Fitting a nanobody to a hydrophobic patch on RecB

A patch of hydrophobic side chains ringed by charges poses two problems for a binder: it has to cover the greasy middle closely, and it has to get along with the polar rim. The site here, on the recombinase RecB from Ignicoccus (possibly just one domain of it), is such a patch, with valines and leucines on strands flanked by helices. The structures and outcomes that follow are computed predictions that no experiment has checked.

The target sequence: MKVYLVAHAPSSVQRLEDFAKLAFNLDLVDVLVVTKPSGVAAQVGLPEISKMAYKLDKKLVVLPDIDDAVELLKPDKVYTVSHDYGRRVRELEKADSVMIVVGLSDPGLTKTEAQKGEAIYPDGTSGDIGPIAAVSILLSGLGK

The starting nanobody: EVQLVESGGGLVQAGGSLRLSCVASGINLAGHQQAWYRQPPGNERDWVATIWLEETASADSVKGRFTVSRDNAKNTLYLQMNSLEPEDTATYYCWDLVKTIWGQGTLVTVSS

The two are predicted to dock like this:
Amino acid sequence: MKVYLVAHAPSSVQRLEDFAKLAFNLDLVDVLVVTKPSGVAAQVGLPEISKMAYKLDKKLVVLPDIDDAVELLKPDKVYTVSHDYGRRVRELEKADSVMIVVGLSDPGLTKTEAQKGEAIYPDGTSGDIGPIAAVSILLSGLGK
Amino acid sequence: EVQLVESGGGLVQAGGSLRLSCVASGINLAGHQQAWYRQPPGNERDWVATIWLEETASADSVKGRFTVSRDNAKNTLYLQMNSLEPEDTATYYCWDLVKTIWGQGTLVTVSS
């Protein structure tokens, strides 16, 4: 089973670097895709996480938008992580390849973006716990 | 020294074809992401197509007309452009993610 993490619209260098540290150090994650990078996240953050990926022998791809990531990787299942729109789940269904899209901007994924996959959020949460925590919880049960 | 050099641009009639090349030195293109971007006159640089491993994706505006490919033995990235339209007029750049570098660009002009 392959897991593709998509970090959408990173709003800062720090958010991008922190998420990349998660993605590159989880064995389950096959590739990190960064979509719609802009501003200092693109200019400063991308070179830094590219160096990180190279040093760790991990896979990184940069694309304009979520649909382009789907076209490139052709996942069997697409989930979008959204506090506002996501169905609460305890486990994710197994598939040969699973894409998990998370927004790294302050408002997170828009409604239109969340609809590009099955919108989910970790069960047992009463509020927004941030993208790293949400992804970490969702991935901890995947394929068990 | 890492360098990307584009070639193959020029003037072509609408409906015509061109093949762009991007020869890399100082870096091995295999196993990493490369892309083509273009900058129309007076406009921002736009993504055209990406190749990663053996997978590709392209912008809607060029889908079905442009094909990105790579020859790992020649360390060369290609863009095959068919059914060219005047709106395809731009300077075309190749880009490599590992070094986050651009080539110098090659101009494509499509006349009506």

Residues are numbered sequentially along each chain, without an antibody numbering scheme. Each variant is compared with the template, the best design up to that point.

The first variant changes the binder's Thr50 to Phe and Ala57 to Asn, both in CDR2, and predicted binding is far weaker. In the template, Thr50 rests on the target's Leu63, and Ala57 on its Glu71 and Leu72. The variant has no reliable pose. Both replacements are larger, so crowding is plausible, but their effects cannot be separated.

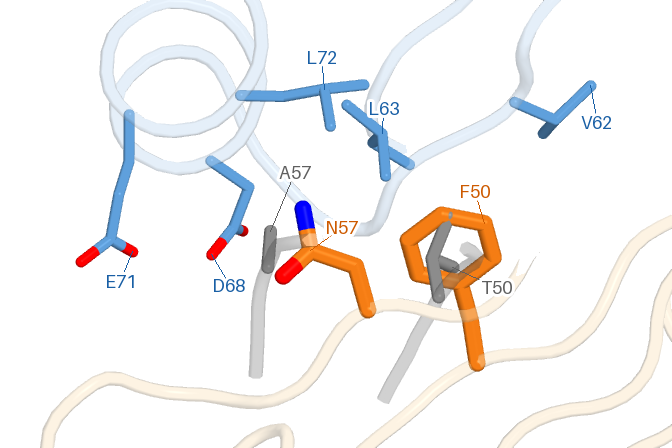
Thr50 to Phe and Ala57 to Asn near the target's Leu63, Glu71 and Leu72, with old side chains in gray, new ones in orange and target residues in blue. Only one of the repeated predictions is pictured each time, with dashes for its possible hydrogen bonds; the discussion ignores those that don't recur across predictions.

Changing Ala57 to Gly alone also ranks far worse, with no dependable pose. Glycine removes the methyl group that lay against the target's Glu71 and Leu72 and loosens the backbone, either of which could unsettle CDR2.

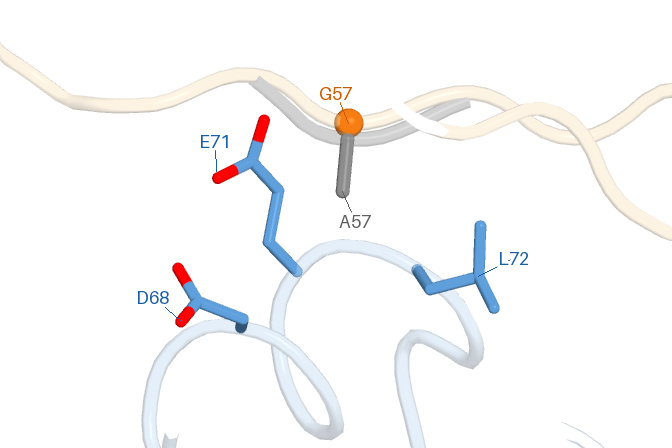
Ala57 to Gly, laid onto the template's pose, near the target's Asp68, Glu71 and Leu72.

In CDR3, Leu97 to Phe is predicted to diminish binding greatly. The leucine touches the target's Leu60 and Val62 while its backbone hydrogen-bonds to Ser50. The model cannot place the variant with confidence; a rigid ring may fit poorly where a branched side chain sat.

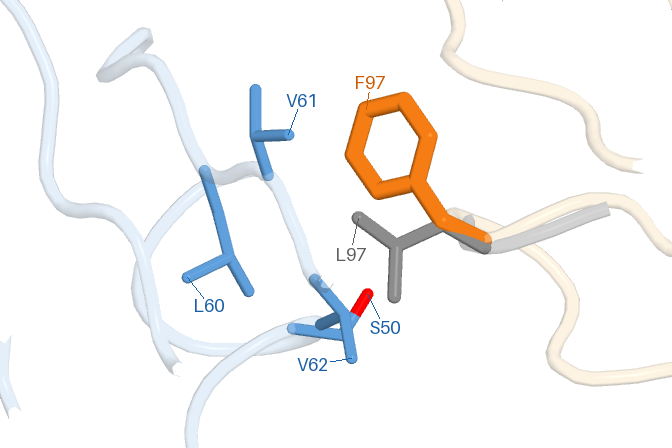
Leu97 to Phe, laid onto the template's pose, by the target's Ser50, Leu60 and Val62.

With Trp52 to Tyr and Ala57 to Arg, computed binding goes far down. Trp52 spans the target's Val31, Lys59, Val61, Leu72 and Leu73, and tyrosine keeps all but Val31. Arg57 gains a salt bridge to the target's Asp68 but leaves Leu72, and the binder's framework Lys63 loses its salt bridge to Glu71. The new charge pair seems to come at the expense of existing contacts.

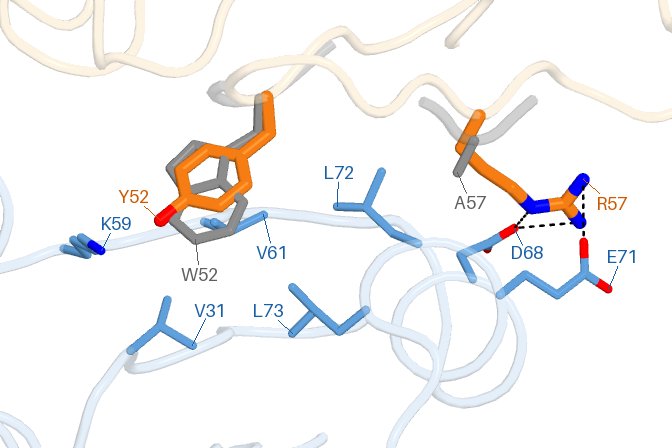
Trp52 to Tyr and Ala57 to Arg among target residues including Val31, Val61, Asp68 and Glu71.

Pairing Thr50 to Ile with Ser58 to Thr makes the nanobody far less likely to bind, by the model. The template's Thr50 meets the target's Leu63, and the backbone of Ser58 hydrogen-bonds to Glu71. These modest substitutions leave no trustworthy pose, so contacts cannot tell us which matters.

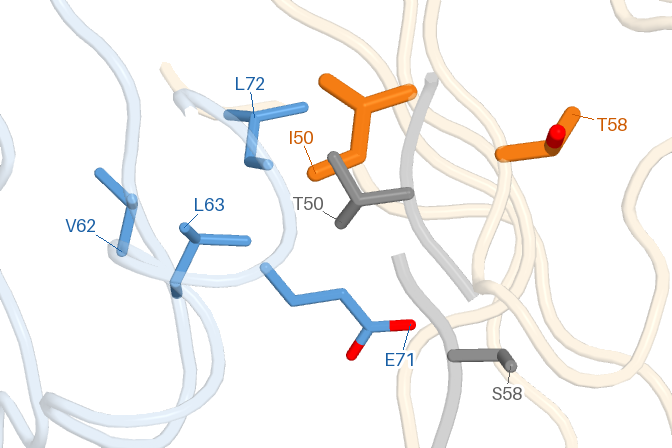
Thr50 to Ile and Ser58 to Thr near the target's Leu63 and Glu71.

Trp95 to Tyr, in CDR3, ranks far worse. The tryptophan lies against the target's Val62, and the variant finds no convincing pose. A smaller, more polar ring may cover that valine less well.

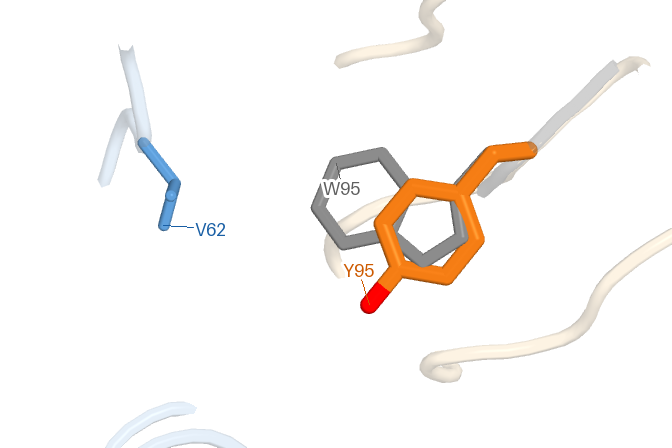
Trp95 to Tyr, laid onto the template's pose, beside the target's Val62.

Predicted binding is much weaker after changing Gln33 to Pro in CDR1. The glutamine lies along the target's Val61 and Val62 and hydrogen-bonds to the backbone of Val62. Proline cannot donate a hydrogen bond, and the nanobody adopts a different pose, with Pro33 against the target's Leu22. This suggests that the glutamine helps fix the binder's position on the strand.

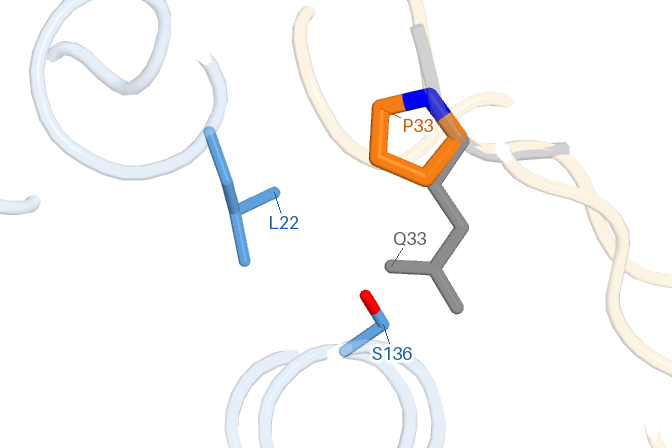
Gln33 to Pro, with the old binder laid onto the new pose, near the target's Leu22 and Ser136.

Trp52 to Tyr together with Ser58 to Thr is predicted to diminish binding. Thr58 keeps the backbone hydrogen bond to the target's Glu71, while Tyr52 again misses Val31. That lost contact is a possible cause, though tyrosine is never tested alone.

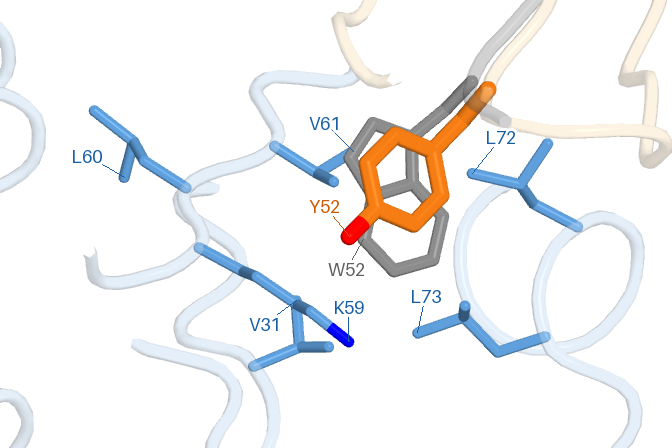
Trp52 to Tyr against the target's Val31, Lys59, Val61, Leu72 and Leu73.

Computed binding goes down with Thr56 to Ser and Leu97 to Arg. Either residue at position 56 only grazes the target's Glu71 and Leu72. Arg97 still touches Leu60 and Val62, and hydrogen-bonds to Ser50 and the Leu60 backbone. However, the backbone bonds from the binder's positions 97 and 98 to Ser50 disappear, as does Thr100's contact with the target's Pro47. The long, charged side chain appears to disturb how CDR3 sits.

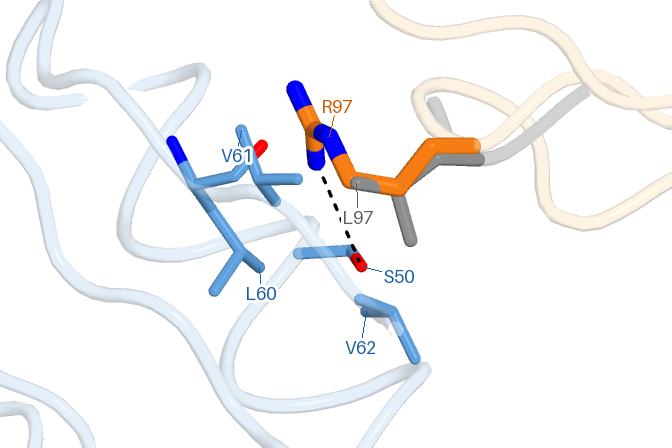
Leu97 to Arg beside the target's Ser50, Leu60 and Val62.

The combination of Thr56 to Gln and Ser58 to Pro ranks far worse and yields no reliable pose. Thr56 had little contact to lose, but Ser58 bonded to the target's Glu71 through its backbone. Proline lacks a backbone NH and restricts the chain, making it the likelier, though unproven, cause.

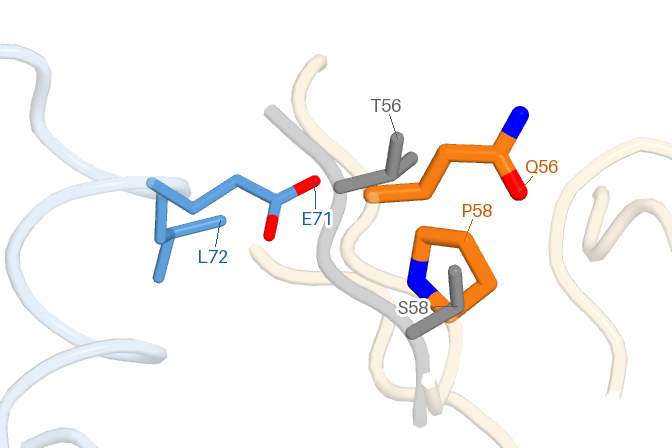
Thr56 to Gln and Ser58 to Pro near the target's Glu71 and Leu72.

Glu55 to Leu, in CDR2, is predicted to boost binding. The glutamate touched the target's Leu72 and formed a salt bridge with Lys74; leucine keeps only the Leu72 contact. An exposed salt bridge competes with water and is often worth little, so a hydrophobic neighbor for Leu72 may be the better trade. This variant becomes the template.

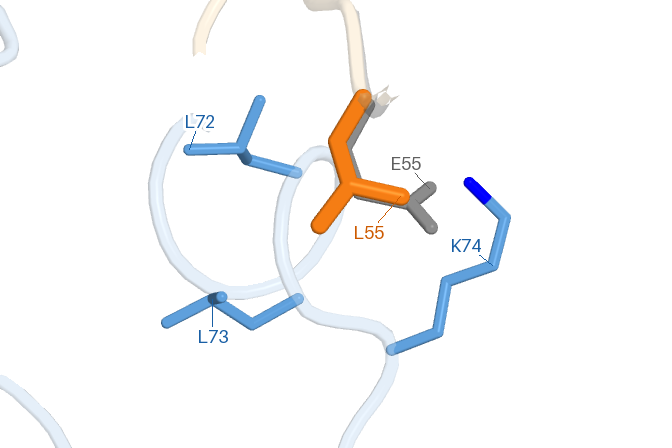
Glu55 to Leu by the target's Leu72, Leu73 and Lys74.

Adding Leu53 to Glu and Val98 to His makes predicted binding stronger. Leu53 had no consistent contact, whereas Glu53 lies against the target's Lys59 and forms a salt bridge with it. His98, like the valine, touches the target's Tyr54 and bonds to Ser50 through its backbone, and the binder's Leu97 now reaches Val61 as well. The salt bridge is an appealing explanation, but the credit belongs to the pair, and both mutations join the template.

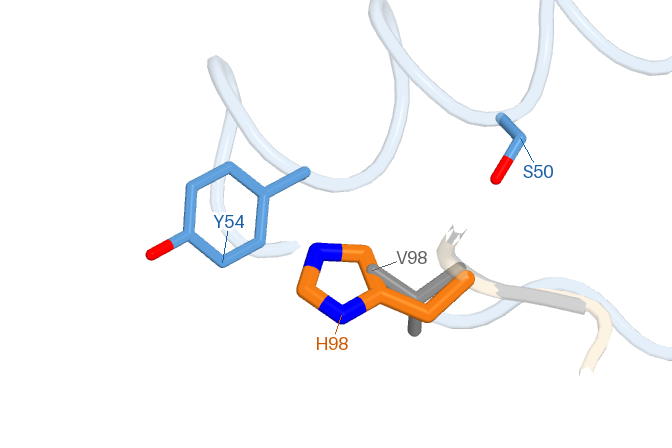
Val98 to His next to the target's Ser50 and Tyr54.

Thr100 to Ile leaves computed binding about the same. Isoleucine adds the target's Leu46 to the existing Pro47 contact, and the binder's Trp47 picks up the target's Leu63, but Gln33 no longer packs against Val62. The gains and loss may cancel, and the template keeps its threonine.

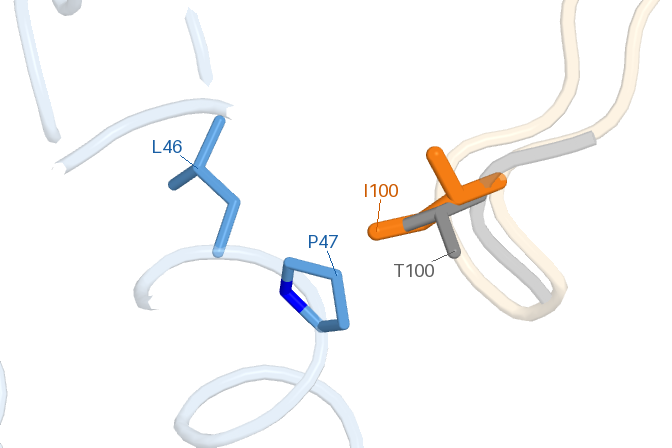
Thr100 to Ile near the target's Leu46 and Pro47.

A variant with Trp52 to Phe and His98 to Gln ranks about level with the template. Phe52 holds the target's Val31, Lys59 and Val61 but loses Leu73, and Gln98 preserves the contacts with Ser50 and Tyr54. Elsewhere, the binder's Trp47 gains the target's Leu63, and Glu53 stops packing against Lys59. A smaller ring thus seems tolerable at position 52; unlike tyrosine, this one has no hydroxyl and still reaches Val31. Neither mutation is kept.

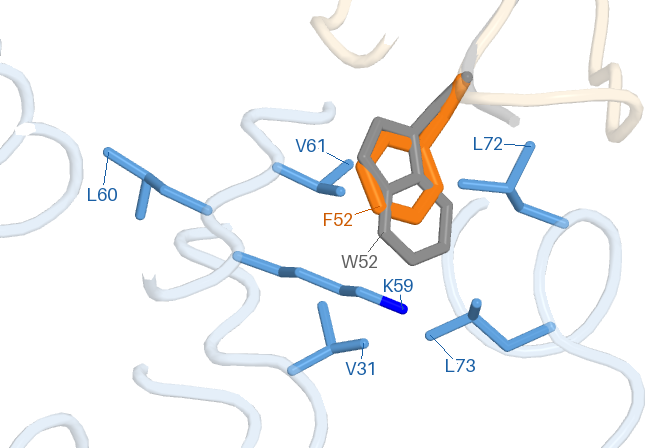
Trp52 to Phe among the target's Val31, Lys59, Val61 and Leu73.

Thr56 to Ser on its own leaves predicted binding essentially unchanged, and the template stands. Position 56 still only brushes the target's Glu71 and Leu72, though Glu53 loses its packing against Lys59. This points to Arg97 as the cause of the earlier decline, although the template has changed since then.

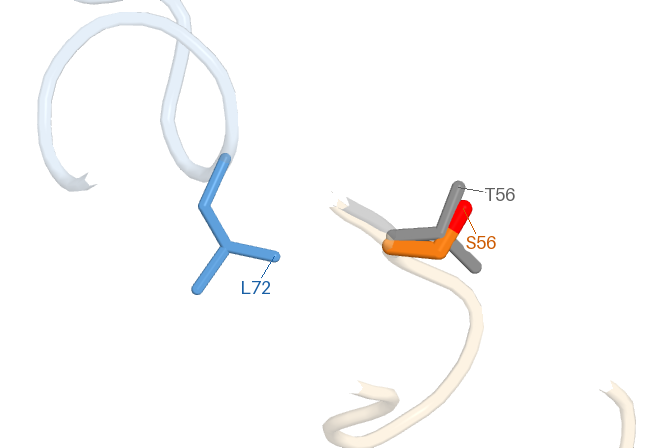
Thr56 to Ser near the target's Leu72.

The best design overall carries Leu53 to Glu, Glu55 to Leu and Val98 to His. It ranks far better than the start, and its modelled interface is confident.

Its sequence: EVQLVESGGGLVQAGGSLRLSCVASGINLAGHQQAWYRQPPGNERDWVATIWEELTASADSVKGRFTVSRDNAKNTLYLQMNSLEPEDTATYYCWDLHKTIWGQGTLVTVSS

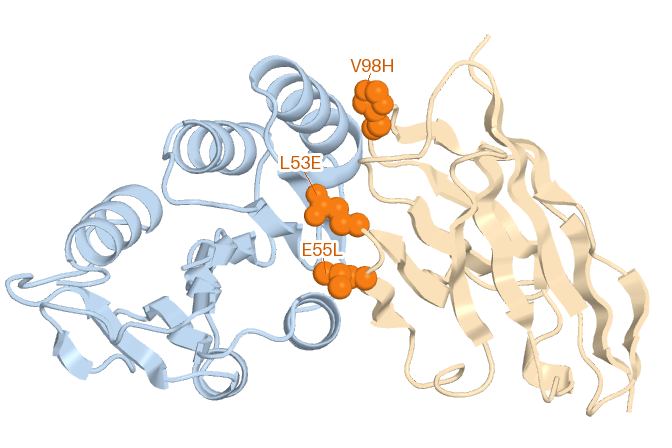
The final complex, with the target in pale blue, the binder in pale orange and the side chains that differ from the start as orange spheres.

The predictions favor a binder that keeps a close fit over the target's central strand: Gln33 bonding to the Val62 backbone, Trp95 and Leu97 covering the hydrophobic side chains, Thr50 on Leu63, and a tryptophan or perhaps phenylalanine at position 52 reaching Val31. Along the helices, they favor a small alanine at 57, the binder's Lys63 paired with Glu71, and intact backbone bonds from position 58 to Glu71 and from 97 and 98 to Ser50. At the rim, they prefer leucine at 55 against Leu72 and, as a pair, glutamate at 53 by Lys59 with histidine at 98 by Tyr54. Positions 56 and 100 appear to tolerate conservative or modest changes. They argue against glycine at 57, proline at 33, tyrosine at 95 and bulkier residues at 97 and, less certainly since these came with other mutations, against larger residues at 50 or 57, tyrosine at 52 and proline at 58.